Engineer: The target is a DUF3305 domain-containing protein from Betaproteobacteria, possibly just one domain of it: MSNSSTHPSFAVSIVMERVAIESRWQSHKWQPAGILPDDGSRQTSHVMSSTAELTEVLFPGFALQIYADEAEGYFLNVSSPHPQVFVMWRLMDALPEDAAGYALPHSVTLSYNEAARWMDAQEKVDAVAMPPQILEALAEWVKLNYKPPEKKQRIRPKSFESKEGRYKSGMSS

The starting binder is a nanobody: QVQLQESGGGLVQPGGSLRLSCAASGSISGINLMGWYRQPPGKQREWVATIFNGGDTLYADSVKGRFAISRDNAKNTVYLQMNDLKPEDTAVYYCNALSRYGDSWGQGTQVTVSS

In silico complex, binder last:
């Protein structure tokens, strides 16, 4: 349904990957690999590639929604050295990470604060690079829609007053 | 808050079918995905099926080919069609929705498959 809101939304697909690792505790691990634009041409998840060392699965149909109450979280993200997209995901129908099963993305956010709340709730959260087109749009939205707290201004006196000069010019010294 | 109400459970013979319904209300515009879970007697709750906002569906291996999850957006209702039911499908079935505020769960509906 079309929304007349001033809040942008970015249609995305999430790529999850299963990567072989050298560990005595597990032979593989799942993690988000990235996000891609979603033009609606795919409606179902599918394996993009699969080798013994790497399996990639695309999950279409997600959106990066902008919410006004997350504006601080967006500001913190775009102001960071490496702006990111945060993916919350869960293992479904599998107990250990190196077992066959589904690493299912559940949510994505541009908000540092939302990602932090997910981590506090013990969810699996990993970051991927923010695509430049999304970064540009988010930075512009933040500039127009969020006022950071006013920084304390430093007022420097124009005259010098020395405690040493006030106390004594004498022998004290 | 999202409120979820399941219905459609009952007693059925092996090989039979049931359709569960989950009506969502409240703050539904922020829901990312919905799904079905079940808790068999004496076991932990387990995932059954998920439907994404885009319409994609995924199933646990134990139900693949027998269960179908679907959605009626006009009614804000998610369904689980369960065919070829087996005694091991006996469980309380829970609807789940994930929103910006975390998971929401229904109260559950009992499905019992016995001869």
């Amino acid at each position: 349904m079309s929304n007349s809101s001033t809040h942008p939304s970015f249609a995305v697909s999430i790529v999850m990957e299963r990567v072989a690792i050298e560990s005595r505790w597990q032979s593989h691990k799942w993690q988000p690999a990235g996000i891609l634009p979603d033009d609606g041409s795919r409606q179902t998840s599918h394996v993009m590639s699969s080798t013994a060392e790497l399996t990639e699965v695309l999950f279409p149909g997600f959106a990066l929604q902008i919410y006004a109450d997350e504006a601080e979280g967006y500001f913190l993200n775009v102001s960071s050295p490496h702006p990111q997209v945060f993916v919350m995901w869960r293992l479904m129908d599998a107990l250990p990470e190196d077992a066959a099963g589904y690493a299912l993305p559940h949510s994505v956010t541009l908000s540092y604060n939302e990602a932090a709340r997910w981590m506090d709730a013990q969810e699996k959260v990993d970051a991927v690079a923010m695509p430049p087109q999304i970064l540009e749009a988010l930075a512009e939205w933040v500039k127009l829609n969020y006022k950071p707290p006013e920084k304390k201004q430093r007022i420097r006196p124009k005259s010098f007053e020395s405690k040493e000069g006030r106390y004594k010019s004498g022998m004290s010294s | 808050q999202v409120q979820l109400q399941e219905s459609g459970g009952g007693l059925v013979q092996p090989g039979g079918s049931l359709r569960l319904s989950c009506a969502a209300s409240g703050s539904i515009s922020g829901i990312n995905l919905m799904g079905w879970y079940r808790q068999p007697p004496g076991k932990q709750r387990e995932w059954v099926a998920t439907i994404f906002n885009g319409g994609d569906t995924l199933y646990a291996d134990s139900v693949k080919g027998r269960f179908a999850i679907s959605r009626d957006n006009a009614k804000n209702t998610v369904y689980l069609q369960m065919n070829d039911l087996k005694p091991e499908d006996t469980a309380v079935y829970y609807c789940n929705a994930l929103s910006r505020y975390g998971d929401s769960w229904g109260q559950g509906t009992q499905v019992t498959v016995s001869s």

Where do they meet?

Analyst: The binder covers a strand surface bearing the target's Phe59, Phe62, Met88, Arg90, Leu104 and His106, along with neighboring loops. Numbering is sequential along each chain, without an antibody scheme. All structures and binding effects here come from computation rather than measurement. Each design is compared with the template, the best design so far.

Engineer: What does L33H/F52Y do?

Analyst: It is predicted to impair binding sharply. In CDR1, His33 keeps leucine's contact with target His106 and adds a hydrogen bond. In CDR2, Tyr52 keeps phenylalanine's hydrophobic contacts and bonds to the backbone of target Pro105. Framework Tyr37 loses target Met92 and Trp47 changes partners, but the contacts don't clearly explain the setback.

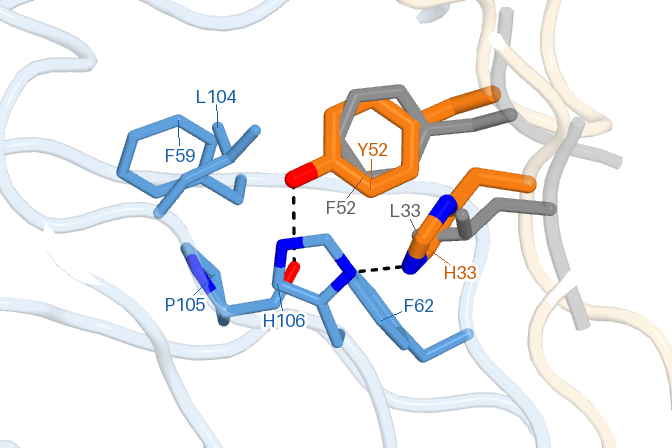
L33H/F52Y beside target Phe59, Phe62, Leu104, Pro105 and His106, with old side chains gray, new ones orange and target residues blue. Each close-up shows one of several predicted models, with close polar atoms joined by dashes; only those that persist from model to model count as bonds in the text.

Engineer: How about L98M in CDR3?

Analyst: A large loss of binding is predicted. Leu98 rests against target Met88 and His106, whereas the methionine variant has no reliable placement. Both side chains are hydrophobic, and the cause is unclear.

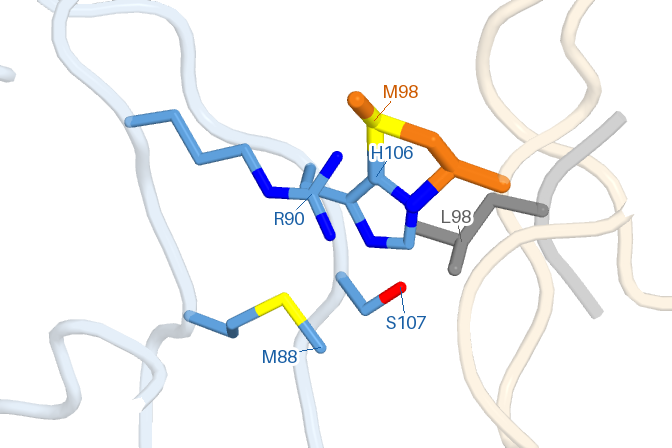
L98M with target Met88, Arg90, His106 and Ser107.

Engineer: And Y59L in CDR2?

Analyst: This is predicted to impair binding greatly. The binder's Tyr59 only grazes target Tyr102, yet with leucine the complex becomes uncertain. The ring may support the nanobody's own structure.

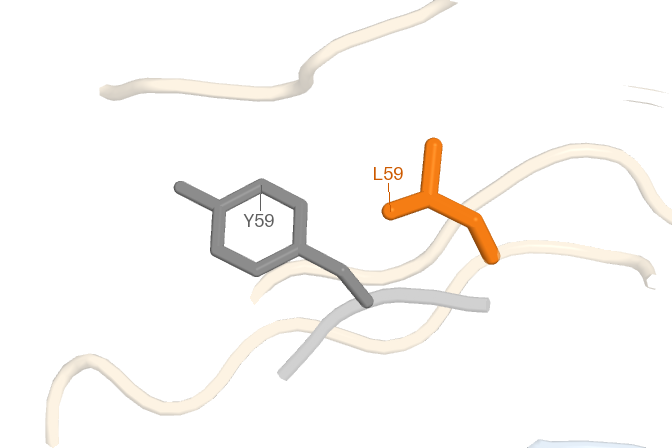
Y59L, with no target residue near enough to draw.

Engineer: What happens with G30M in CDR1?

Analyst: Predicted binding falls steeply. Gly30 has no lasting target contact, and the variant finds no dependable position. Glycine may allow a loop shape that methionine resists.

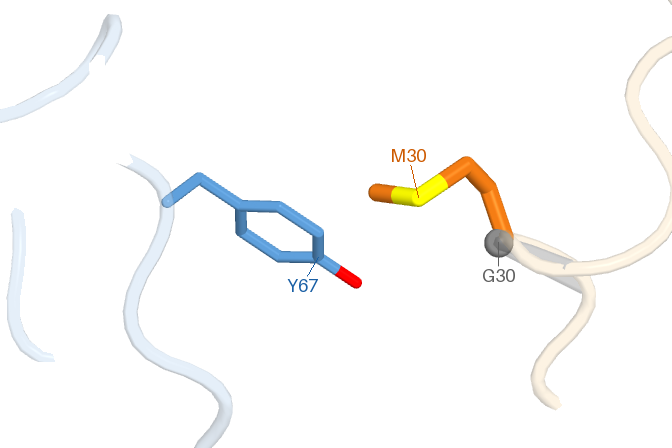
G30M near target Tyr67, with the variant overlaid on the template's pose.

Engineer: What about D56E in CDR2?

Analyst: It is predicted to improve binding. Like aspartate, Glu56 lies against target Thr44 and Ser45 and hydrogen-bonds to the serine's side chain and backbone. Framework Trp47 trades target Asp93 and Tyr102 for Ala94 and Leu95, Asp61 gains a backbone bond to Ala94, and Tyr37 loses Met92. The longer side chain may let the binder settle differently while holding the same bonds. D56E enters the template.

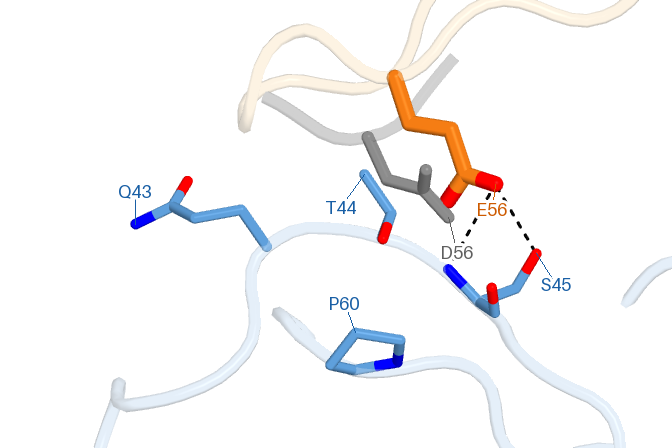
D56E with target Gln43, Thr44, Ser45 and Pro60.

Engineer: How does L33F/R100K fare?

Analyst: The pair is predicted to impair binding severely. In the template, Leu33 meets target His106, while CDR3's Arg100 lies against target Tyr67 and forms salt bridges with Asp69 and Glu70. The variant cannot be placed reliably. Phenylalanine may crowd its neighbors, or lysine may fail to span both acids as arginine's broad tip does.

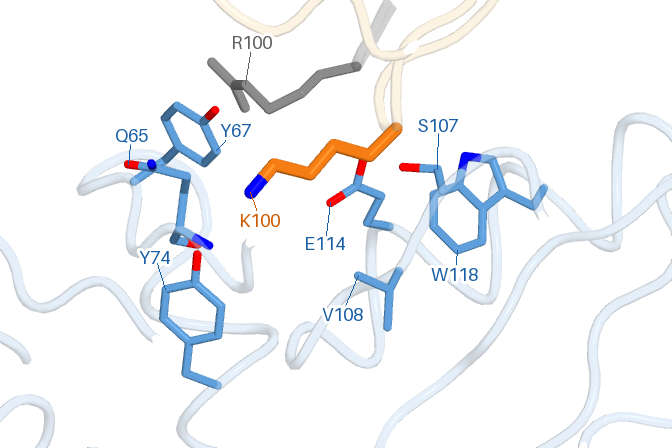
R100K near target Tyr67, Tyr74, Glu114 and Trp118, with the variant overlaid on the template's pose.

Engineer: What does D103R do in CDR3?

Analyst: Binding is predicted to suffer heavily. Asp103 forms a salt bridge with target Arg90, though it also sits near the like-charged Glu123. With arginine, no clear arrangement emerges. Losing the bridge and facing another positive charge probably outweighs any attraction to Glu123.

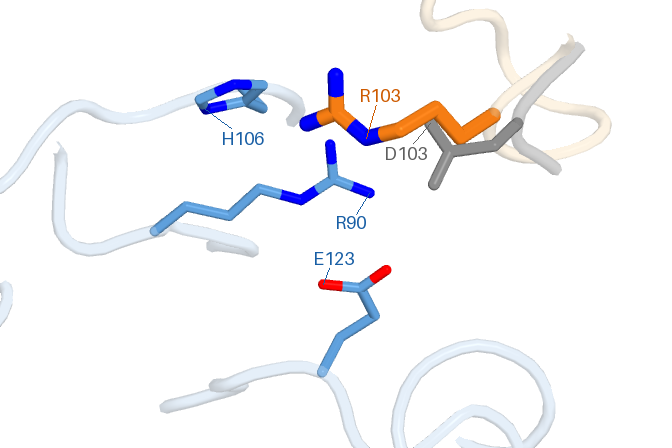
D103R near target Arg90, His106 and Glu123, with the variant overlaid on the template's pose.

Engineer: And N96Y/R100S, both in CDR3?

Analyst: They are predicted to impair binding substantially. Asn96 has no steady partner on the target, but Arg100 has Tyr67, Asp69 and Glu70, and the variant's position is unresolved. Serine cannot make those salt bridges, though the bulky Tyr96 could also disturb the loop.

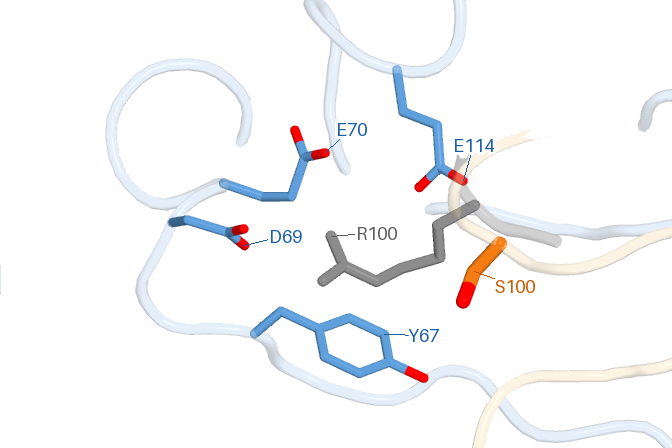
R100S near target Tyr67, Asp69, Glu70 and Glu114, with the variant overlaid on the template's pose.

Engineer: What comes of L33S/E56S?

Analyst: The prediction is much weaker binding. Ser33 only brushes target His106, which leucine sat against. Ser56 gives up target Thr44 and Ser45 for Pro60, bonding to its backbone. The binder shifts, gaining contacts with target Gly61 and Phe59 but losing Ala94. The shorter side chains probably cannot hold the earlier arrangement, though their effects can't be separated.

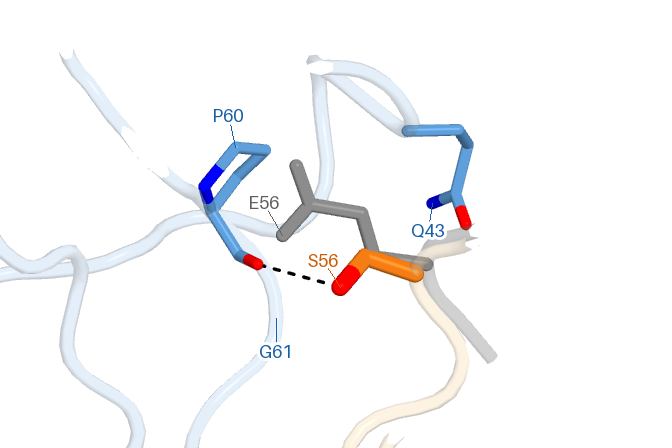
E56S with target Gln43, Pro60 and Gly61, with the old binder overlaid on the new pose.

Engineer: What about N32R/D103E?

Analyst: This design is predicted to impair binding markedly. CDR1's Asn32 hydrogen-bonds to target Ser107 and the backbone of His106, and Asp103 pairs with target Arg90. The variant has no trustworthy placement. Arginine may be too large at 32, or glutamate may misplace the charge at 103.

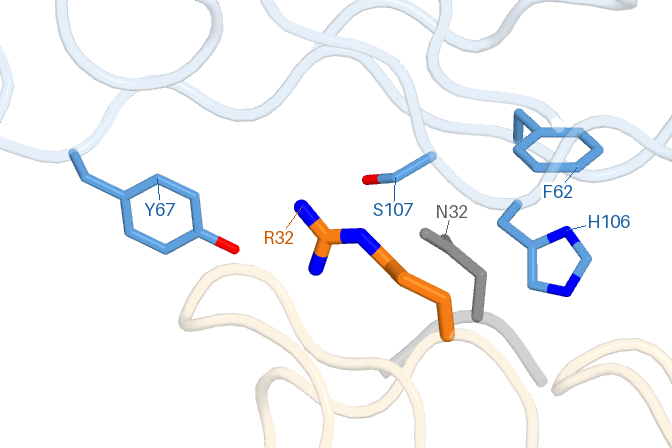
N32R near target Phe62, Tyr67, His106 and Ser107, with the variant overlaid on the template's pose.

Engineer: And G30R/D103E?

Analyst: Here the predicted loss is large, and the complex is poorly defined. Gly30 just skims target Tyr67, while Asp103 holds Arg90. Both designs containing D103E fare badly, suggesting that length matters as well as charge, but replacing Gly30 could be enough to explain this result.

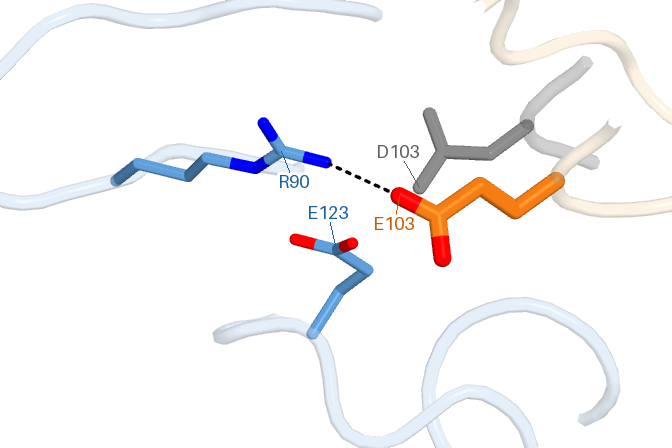
D103E with target Arg90 and Glu123.

Engineer: How does T50I/G54P turn out in CDR2?

Analyst: It is predicted to impair binding considerably. Thr50 lightly touches target Met92 and Leu104, and Gly54 has no stable contact. The variant settles into no clear position. Proline may strain the turn, or isoleucine may need more room than threonine.

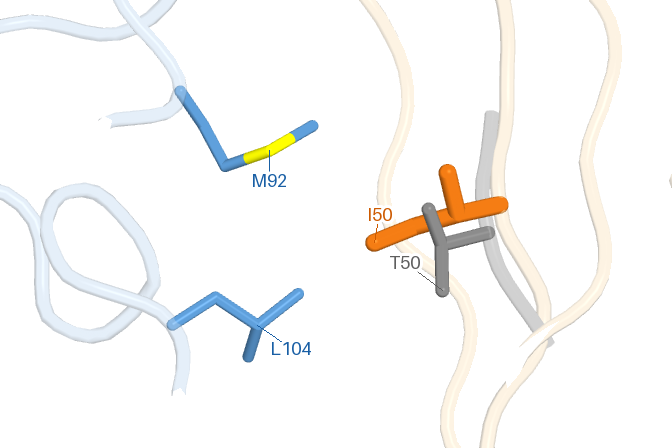
T50I with target Met92 and Leu104.

Engineer: What does F52Y/L98M give?

Analyst: Together they are predicted to improve binding. Phe52 touched target Phe62 and Leu104; Tyr52 lies against Phe59 and Phe62 and hydrogen-bonds to Pro105's backbone. Met98 keeps target Met88 but leaves His106. Elsewhere, the binder's Asn32, Leu58 and Asp61 lose contacts with target Ser107, Leu104 and Ala94, respectively.

Tyrosine plausibly suits an aromatic patch bordered by accessible backbone. Yet each edit appeared in an earlier design with much weaker predicted binding, so their pairing or the presence of Glu56 may matter. Both join the template.

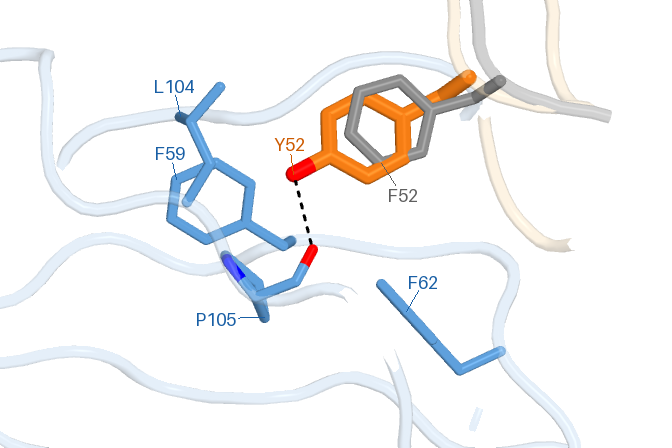
F52Y with target Phe59, Phe62, Leu104 and Pro105.

Engineer: What about D103F?

Analyst: Modelled binding drops a long way, and the placement becomes unreliable. Phenylalanine removes the repulsion from target Glu123 but also the salt bridge to Arg90, which appears to matter more.

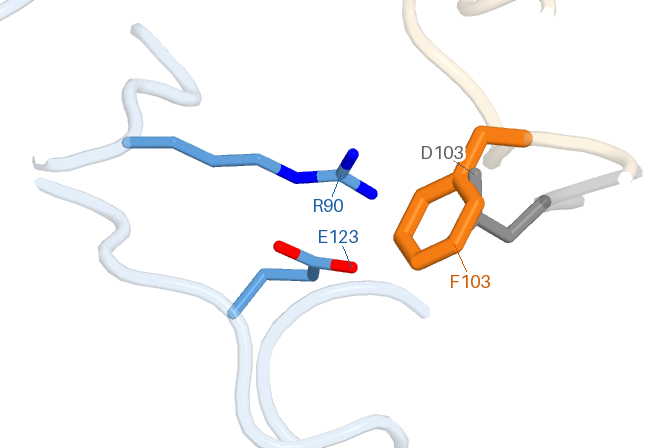
D103F near target Arg90 and Glu123, with the variant overlaid on the template's pose.

Engineer: And G54R/S99D?

Analyst: This pair is predicted to improve binding. Gly54 only grazed target Gln43. Arg54 forms a salt bridge with target Asp38, bonds to Arg42's backbone and lies against Gln43 and Gly61. In CDR3, position 99 has no steady target contact before or after, while Met98 gains target Trp118. Arginine's reach and charge are the likelier explanation, but neither edit is seen alone. The template takes both.

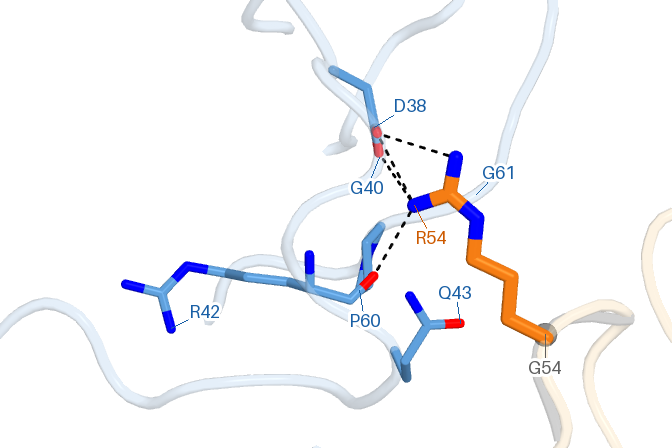
G54R with target Asp38, Gly40, Arg42, Gln43, Pro60 and Gly61.

Engineer: How does T50K/Y52D do?

Analyst: It is predicted to impair binding drastically. Thr50 sits against target Leu104, and Tyr52 engages Phe59, Phe62 and Pro105. The variant has no well-defined position, probably because it removes the ring and brings charges onto a hydrophobic surface.

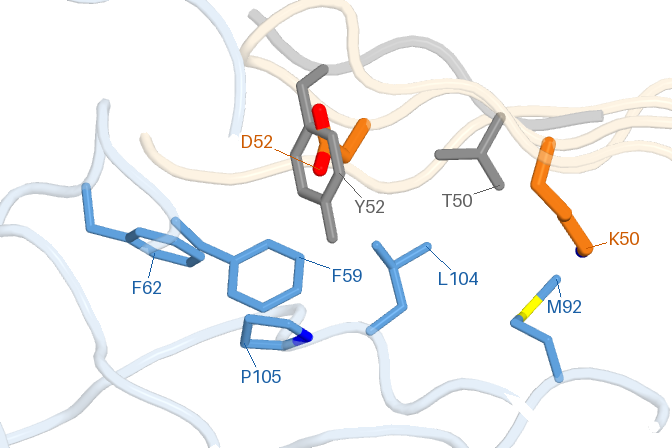
T50K/Y52D with target Phe59, Phe62, Met92, Leu104 and Pro105.

Engineer: Which design is best overall?

Analyst: The one carrying F52Y/G54R/D56E/L98M/S99D. It is predicted to bind far better than the start, with a confidently modelled interface: QVQLQESGGGLVQPGGSLRLSCAASGSISGINLMGWYRQPPGKQREWVATIYNRGETLYADSVKGRFAISRDNAKNTVYLQMNDLKPEDTAVYYCNAMDRYGDSWGQGTQVTVSS

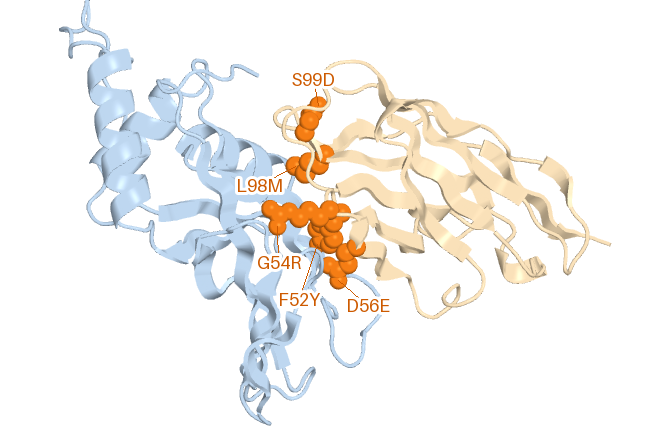
The whole final complex, with the target pale blue, the binder pale orange and side chains that differ from the start as orange spheres.

Engineer: What does this target want from a binder?

Analyst: The predictions favor an uncharged center with well-placed charges around it. In the center, the binder's Tyr52 meets target Phe59 and Phe62 and bonds to Pro105's backbone, Thr50 meets Leu104, and framework Trp47 meets Met92. Leu33 and the small, polar Asn32 engage target His106. Met98 reaches target Met88 and Trp118, though methionine is favored only alongside Tyr52 and Glu56.

Around that center, they favor arginine at 54 for target Asp38, glutamate at 56 for Ser45, arginine at 100 for Asp69 and Glu70, and aspartate at 103 for Arg90.

They argue against charging the hydrophobic patch, shortening 33 and 56 together, or replacing Asp103, and they favor keeping Gly30 and Tyr59 despite their scant target contact. Many of these preferences rest on paired edits, so they are best read in the context of this binder.